Q: A phenylalanine sits on one helix of the target site, among charged and polar neighbours. The target is a four helix bundle protein from Mangrovibacterium, possibly just one domain of it, and the binder is a nanobody.

Target: MTTPDQINFRNEMKIRLRTFVLDLLKMTEQIPYSQESKTLKAQLIRSGSSVYANYRAACRARSRNEFFAKLSIVVEEADETEMWLDLLILSEISNNDQTKRLHNESLEILKIMATARKNSN

Starting nanobody: DVQLQESGGGSVQAGGSLTLSCTASGLDWWLYDLGWYRQAPGKERELIATIQVMAFIKYKDSVQGRFIITRDNTGDNTKSTVTLQMNRLKPEDTAVYYCNTKNILTDEETWGQGTRVTVSS

A model of the two together, with the target as the first chain:
Amino acid sequence: MTTPDQINFRNEMKIRLRTFVLDLLKMTEQIPYSQESKTLKAQLIRSGSSVYANYRAACRARSRNEFFAKLSIVVEEADETEMWLDLLILSEISNNDQTKRLHNESLEILKIMATARKNSN
Amino acid sequence: DVQLQESGGGSVQAGGSLTLSCTASGLDWWLYDLGWYRQAPGKERELIATIQVMAFIKYKDSVQGRFIITRDNTGDNTKSTVTLQMNRLKPEDTAVYYCNTKNILTDEETWGQGTRVTVSS
């Protein structure tokens, strides 16, 4: 059954993920246009918003097995989001402090979600 | 640095109850497992109960249903209080109980000083 601690965690994590997506939008808005930057921005925004959307779906799971399955999708999208941020930095398309902070945040989100998936199985 | 303050413990007759408390400070609770271990004389330290990332709870089989672990976070991500309610205590529960934190990124652990629990028959 869902405990008060689990409810609090879920609510706080939704806020954290929402903030992360909003910050991704702000950061990518500042990137000058190029064919390469357009592609990387679109992919990052898609995967980052998918982390948030799929986490919300995982929170509605009706069983431990369903939660594990939904959270596995979250982990995949978080891993992809980390990769796009890494590429923005390494390509120097966006390598400022804001982008590096968001990359660090994506690494934390990924570790939290992967650990939680392991704990749920 | 993570700092732990333990309280509670003492002596009780079999069938009695005790409550242990541990306040952890200096941590980002998103990234830590928190729990209780115990060590009886001449025995290895063993995990009793843990609150894991995303608030998953695990108990040692022999205490499940008798011990209740809870955590109280107040929205301040740097402080957590973990409580172990120990009911229907048995002489074999006699041990020194240790609060523990483990960072899921680094695997670093912090241990409390230990709190003696004695259950007499």

How do they meet?

A: The target's F9 lies against the binder's W29, W30 and M54, and the site extends to I112, T115 and N119 on another helix. All structures and outcomes here are computed, with no affinity measurements behind them. Numbering is sequential along each chain, not an antibody scheme.

Q: The first variant changes CDR2: V to I at position 53, M to D at 54 and A to G at 55. V53 touches the target's I112 and T115, M54 its F9, Y55, F67 and A116, and A55 its D5 and Q6. What happens?

A: It ranks far lower than the start, with no reliable pose. Losing the methionine's packing may be costly in this setting, but the three effects cannot be separated.

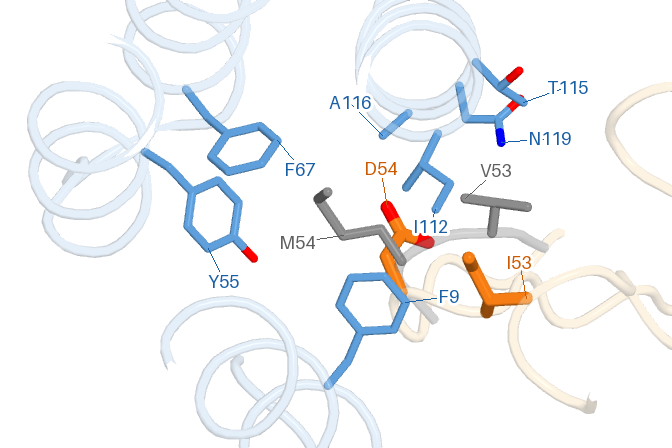
Binder positions 53 and 54 near the target's F9, F67 and I112, overlaid on the earlier pose, with old side chains gray, new ones orange and target residues blue. Throughout, dashed lines are the polar contacts of just the one model drawn; the discussion ignores those that don't recur across predictions.

Q: What about D to E at position 28, I to V at 51 and L to K at 105? D28 sits near the target's like-charged E108, I51 grazes its D5, and L105 rests on its K111.

A: Predicted binding is greatly reduced, and the placement is uncertain. The new lysine may repel K111, while glutamate keeps the unfavorable charge at 28.

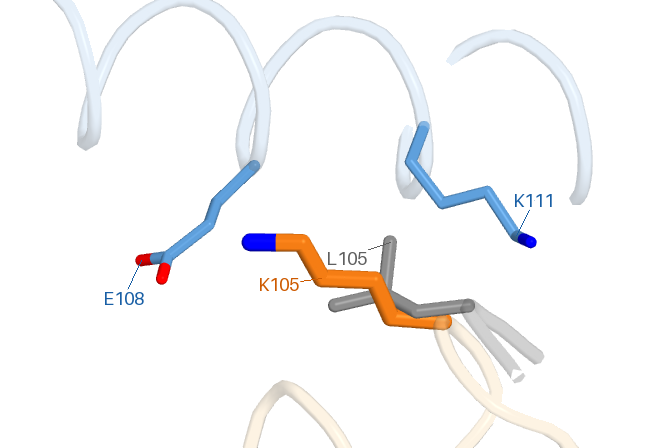
L to K at position 105, beside the target's E108 and K111.

Q: Next come L to F at position 31, F to I at 56 and I to T at 104. On the target, L31 touches I112; F56 touches R64, F67, A116, N119 and S120; and I104 meets K111 and T115.

A: This ranks far lower, without a dependable pose. Plausibly isoleucine cannot cover what the ring does, and threonine offers less nonpolar surface.

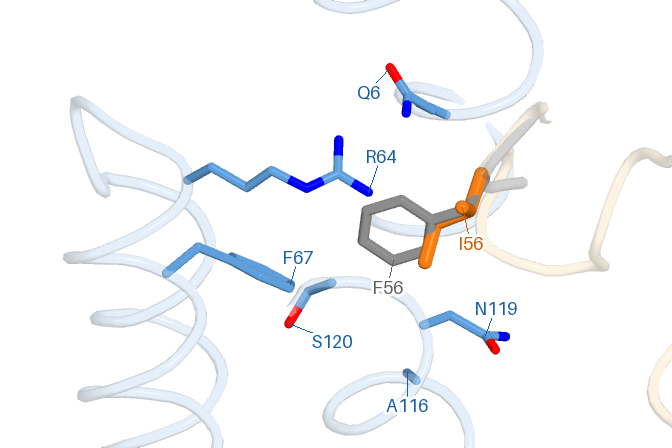
F to I at position 56, overlaid on the earlier pose near the target's R64, F67 and N119.

Q: And I to A at position 51, Q to L at 52 and A to P at 55? I51 brushes the target's D5, Q52 lies against N119, and A55 against D5 and Q6.

A: Predicted binding is sharply reduced, and no convincing complex forms. Proline may distort the loop, and leucine removes a polar partner for N119.

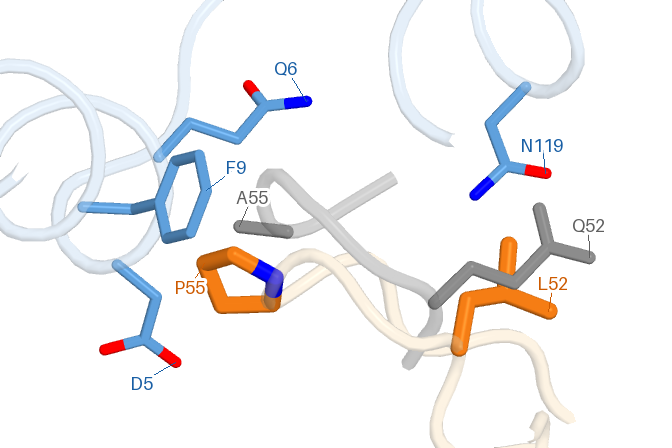
A to P at position 55 and Q to L at 52, with the target's D5, Q6 and N119.

Q: Consider W to L at position 29, W to F at 30 and V to I at 53. Both CDR1 tryptophans touch the target's F9, W30 also reaches E12, M13 and R16, and V53 meets I112 and T115.

A: Predicted binding is improved, making this the running best. L29 adds the target's E12, F30 adds I112, and I53 keeps the valine's partners. The binder's N73 and N77 gain hydrogen bonds to the target's D5 and N8. Its D28 no longer sits near E108, though I104 loses hold of K111. Smaller nonpolar side chains may seat CDR1 better, but no single mutation can be credited.

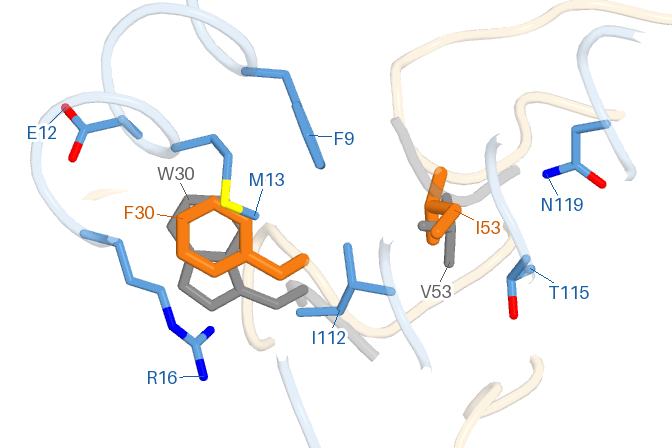
W to F at position 30 and V to I at 53, among the target's F9, M13, R16 and I112.

Q: What does D to E at position 33 do? D33 has no steady target contact.

A: Predicted binding is essentially unchanged, so D33 stays. The longer E33 hydrogen-bonds to the target's N119, but the binder's I53 loses I112, perhaps cancelling the gain.

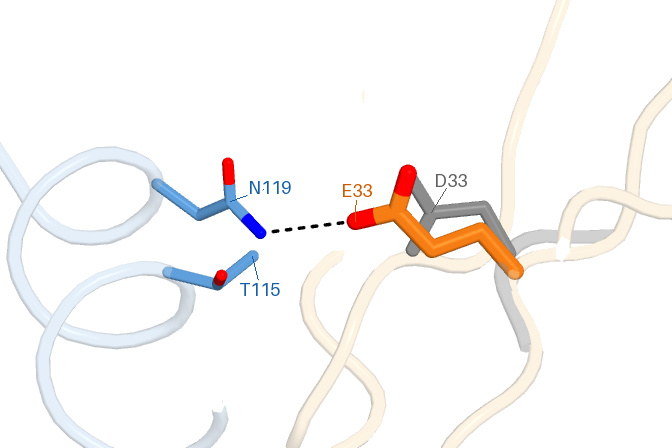
D to E at position 33, near the target's T115 and N119.

Q: How about I to L at position 53, where isoleucine touches the target's I112 and T115?

A: The variant ranks lower. L53 keeps both and adds F9, but the binder's L29 loses F9 and E12, and F30 loses M13. Leucine's different branching seems to unsettle CDR1.

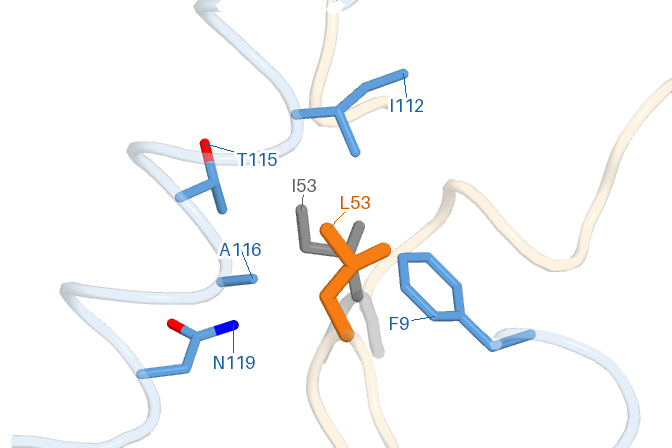
I to L at position 53, with the target's F9, I112 and T115.

Q: Take L to Q at position 29, I to K at 53 and K to N at 58. L29 meets the target's F9 and E12, I53 its I112 and T115, and K58 only skims N119.

A: Predicted binding is much reduced, with no trustworthy pose. Polar and charged groups probably suit these largely nonpolar contacts poorly.

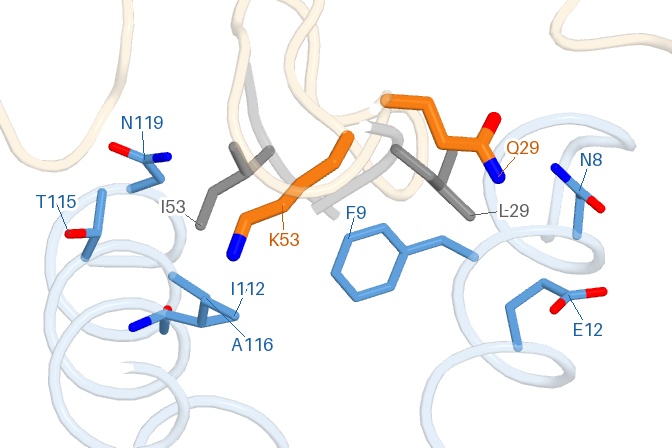
I to K at position 53 and L to Q at 29, overlaid on the earlier pose near the target's F9, E12 and I112.

Q: Now F to T at position 30, I to Q at 53 and M to F at 54? On the target, F30 spans F9, E12, M13, R16 and I112; I53 touches I112 and T115; and M54 reaches F9, Y55, F67, M113 and A116.

A: It ranks far below the running best and finds no settled position. Losing nonpolar bulk at 30 and 53 is a likely cause, and a rigid ring may fit badly at 54.

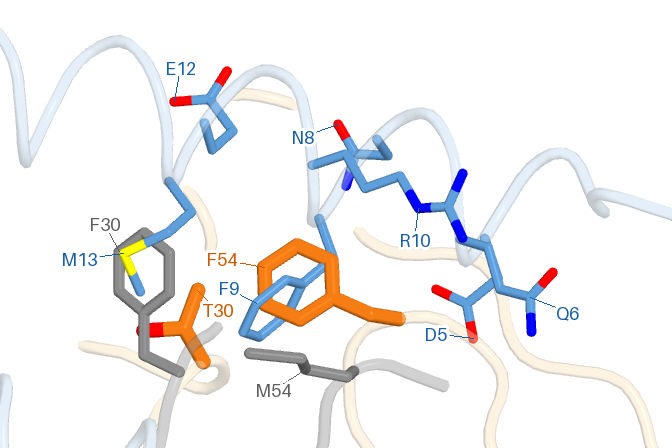
M to F at position 54 and F to T at 30, overlaid on the earlier pose near the target's F9, R10 and M13.

Q: What of M to D at position 54, A to G at 55 and I to L at 57? M54 lies among the target's F9, Y55, F67, M113 and A116, A55 touches D5 and Q6, and I57 has no steady partner.

A: This ranks higher and becomes the running best. D54 keeps F9, forms a salt bridge with the target's R10 and makes a backbone hydrogen bond to Q6. G55 makes only faint contact and L57 none that lasts. Glycine's flexibility may let the aspartate reach R10. The same residues at 53 to 55 rank far lower in the first variant, so their value apparently depends on the altered CDR1, on L57, or both.

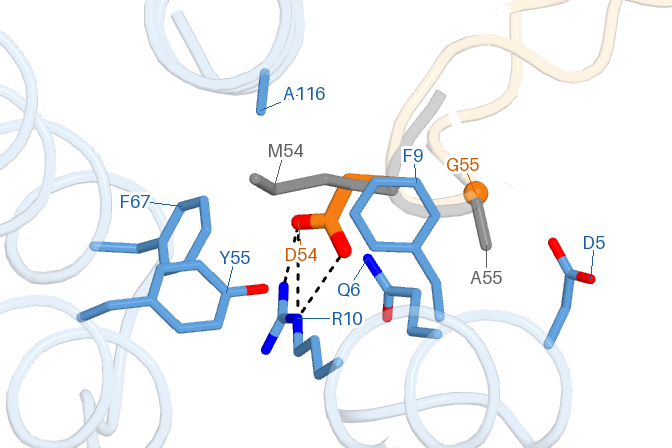
M to D at position 54 and A to G at 55, beside the target's Q6, F9 and R10.

Q: Then F to S at position 30, I to L at 53 and F to Y at 56? F30 covers the target's patch around F9 and M13, I53 now meets F9, T115 and N119, and F56 touches R64, F67, N119 and S120.

A: Predicted binding is heavily reduced, leaving the pose unresolved. Serine probably leaves the patch bare, and leucine at 53 already ranks lower alone. The tyrosine's share is unknown.

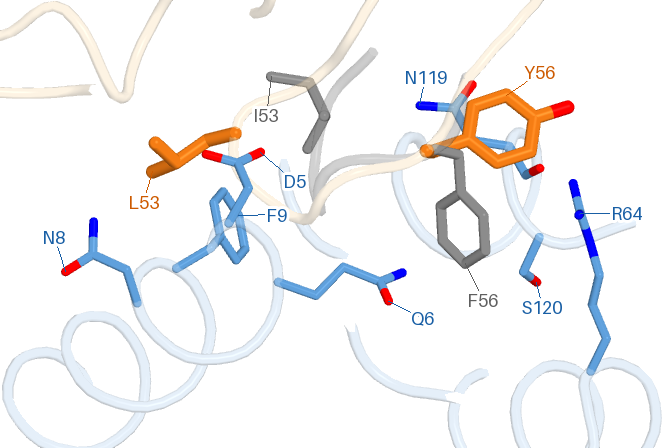
F to Y at position 56 and I to L at 53, overlaid on the earlier pose near the target's F9, R64 and N119.

Q: How do I to V at position 53, D to M at 54 and G to F at 55 fare? I53 touches the target's F9, T115 and N119, D54 its Q6, F9 and R10, and G55 grazes D5 and Q6.

A: The variant ranks lower. M54 regains its nonpolar partners and F55 meets the target's D5 and F9, but V53 loses F9. Two salt bridges also vanish, from the binder's D54 to R10 and its R71 to D5. The added packing apparently does not repay those losses.

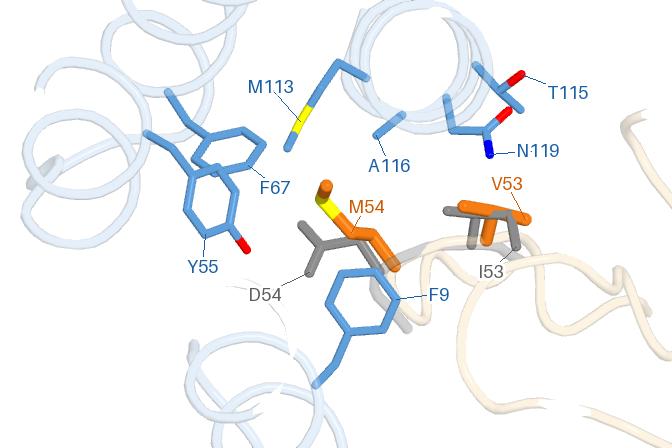
D to M at position 54 and I to V at 53, with the target's F9, Y55, F67 and T115.

Q: And F to R at position 30, where the ring touches the target's F9, E12, M13, R16 and I112?

A: Predicted binding is drastically reduced by this one mutation, and no credible pose remains. Although E12 offers an opposite charge, arginine likely fits poorly against nonpolar residues and beside R16.

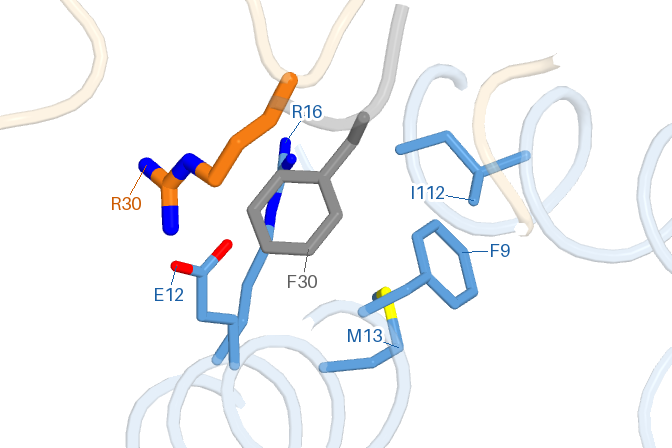
F to R at position 30, among the target's F9, E12, M13, R16 and I112.

Q: What about Y to H at position 32? Y32 makes no steady target contact.

A: Predicted binding is improved, and this is the new running best. H32 has no steady partner either, though the binder's I53 regains the target's I112. The effect may be indirect, through loop shape; the contacts do not settle it.

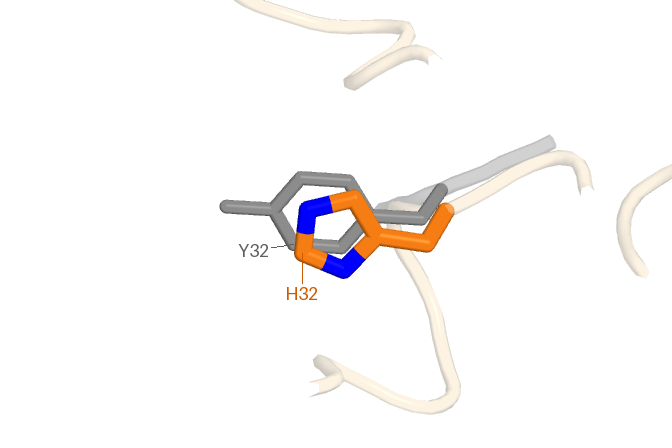
Y to H at position 32, with no target residue close enough to draw.

Q: Consider L to F at position 29, with L to M at 105 and E to H at 109 in CDR3. L29 touches the target's F9 and E12, L105 its E108 and K111, and E109 nothing steadily.

A: It ranks far lower. M105 keeps both partners and H109 gains none, while F29 has no steady contact. The binder's N77 loses its bond to N8, D54 packs less on R10, and D28 again nears the target's E108. The bulkier residue at 29 may displace CDR1.

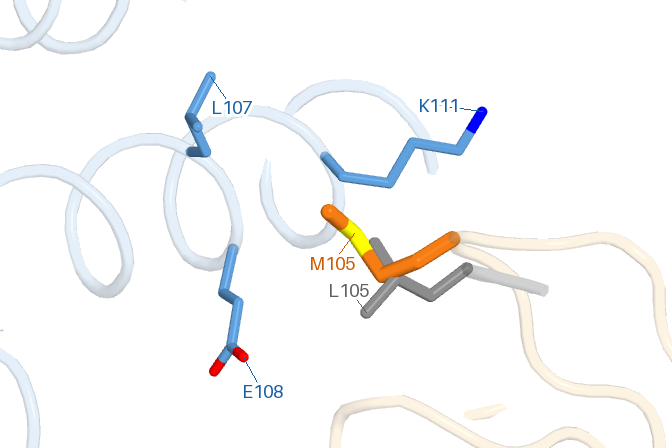
L to M at position 105, near the target's L107, E108 and K111.

Q: Which design is best overall?

A: The one that adds H32 to L29, F30, I53, D54, G55 and L57. It ranks far higher than the start, with a confidently predicted interface.

Final nanobody: DVQLQESGGGSVQAGGSLTLSCTASGLDLFLHDLGWYRQAPGKERELIATIQIDGFLKYKDSVQGRFIITRDNTGDNTKSTVTLQMNRLKPEDTAVYYCNTKNILTDEETWGQGTRVTVSS

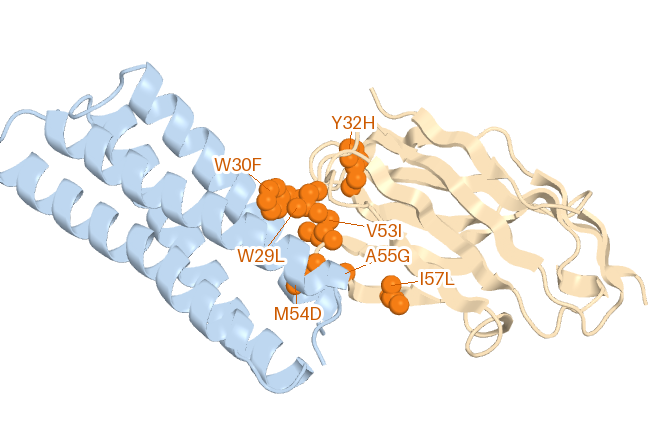
The final complex, with the target pale blue, the binder pale orange and side chains that differ from the start as orange spheres.

Q: What does this target want from a binder?

A: The predictions favor nonpolar cover for the target's F9, M13 and I112, from leucine at binder position 29, phenylalanine at 30 and isoleucine at 53. Polar partners surround it: the binder's D54, beside G55, pairs with R10, its R71 with D5, N77 with N8 and Q52 with N119. D54 is favored only alongside the other mutations, and histidine is preferred to tyrosine at 32.

The binder's F56 covers the target's R64 and F67, while L31, I104 and L105 line the helix from E108 to T115, though none is varied alone. The predictions disfavor arginine at 30 and leucine at 53. Less certainly, since they come in combinations, they also disfavor polar residues at 29, 30 or 53, a ring at 29, and lysine facing the target's K111.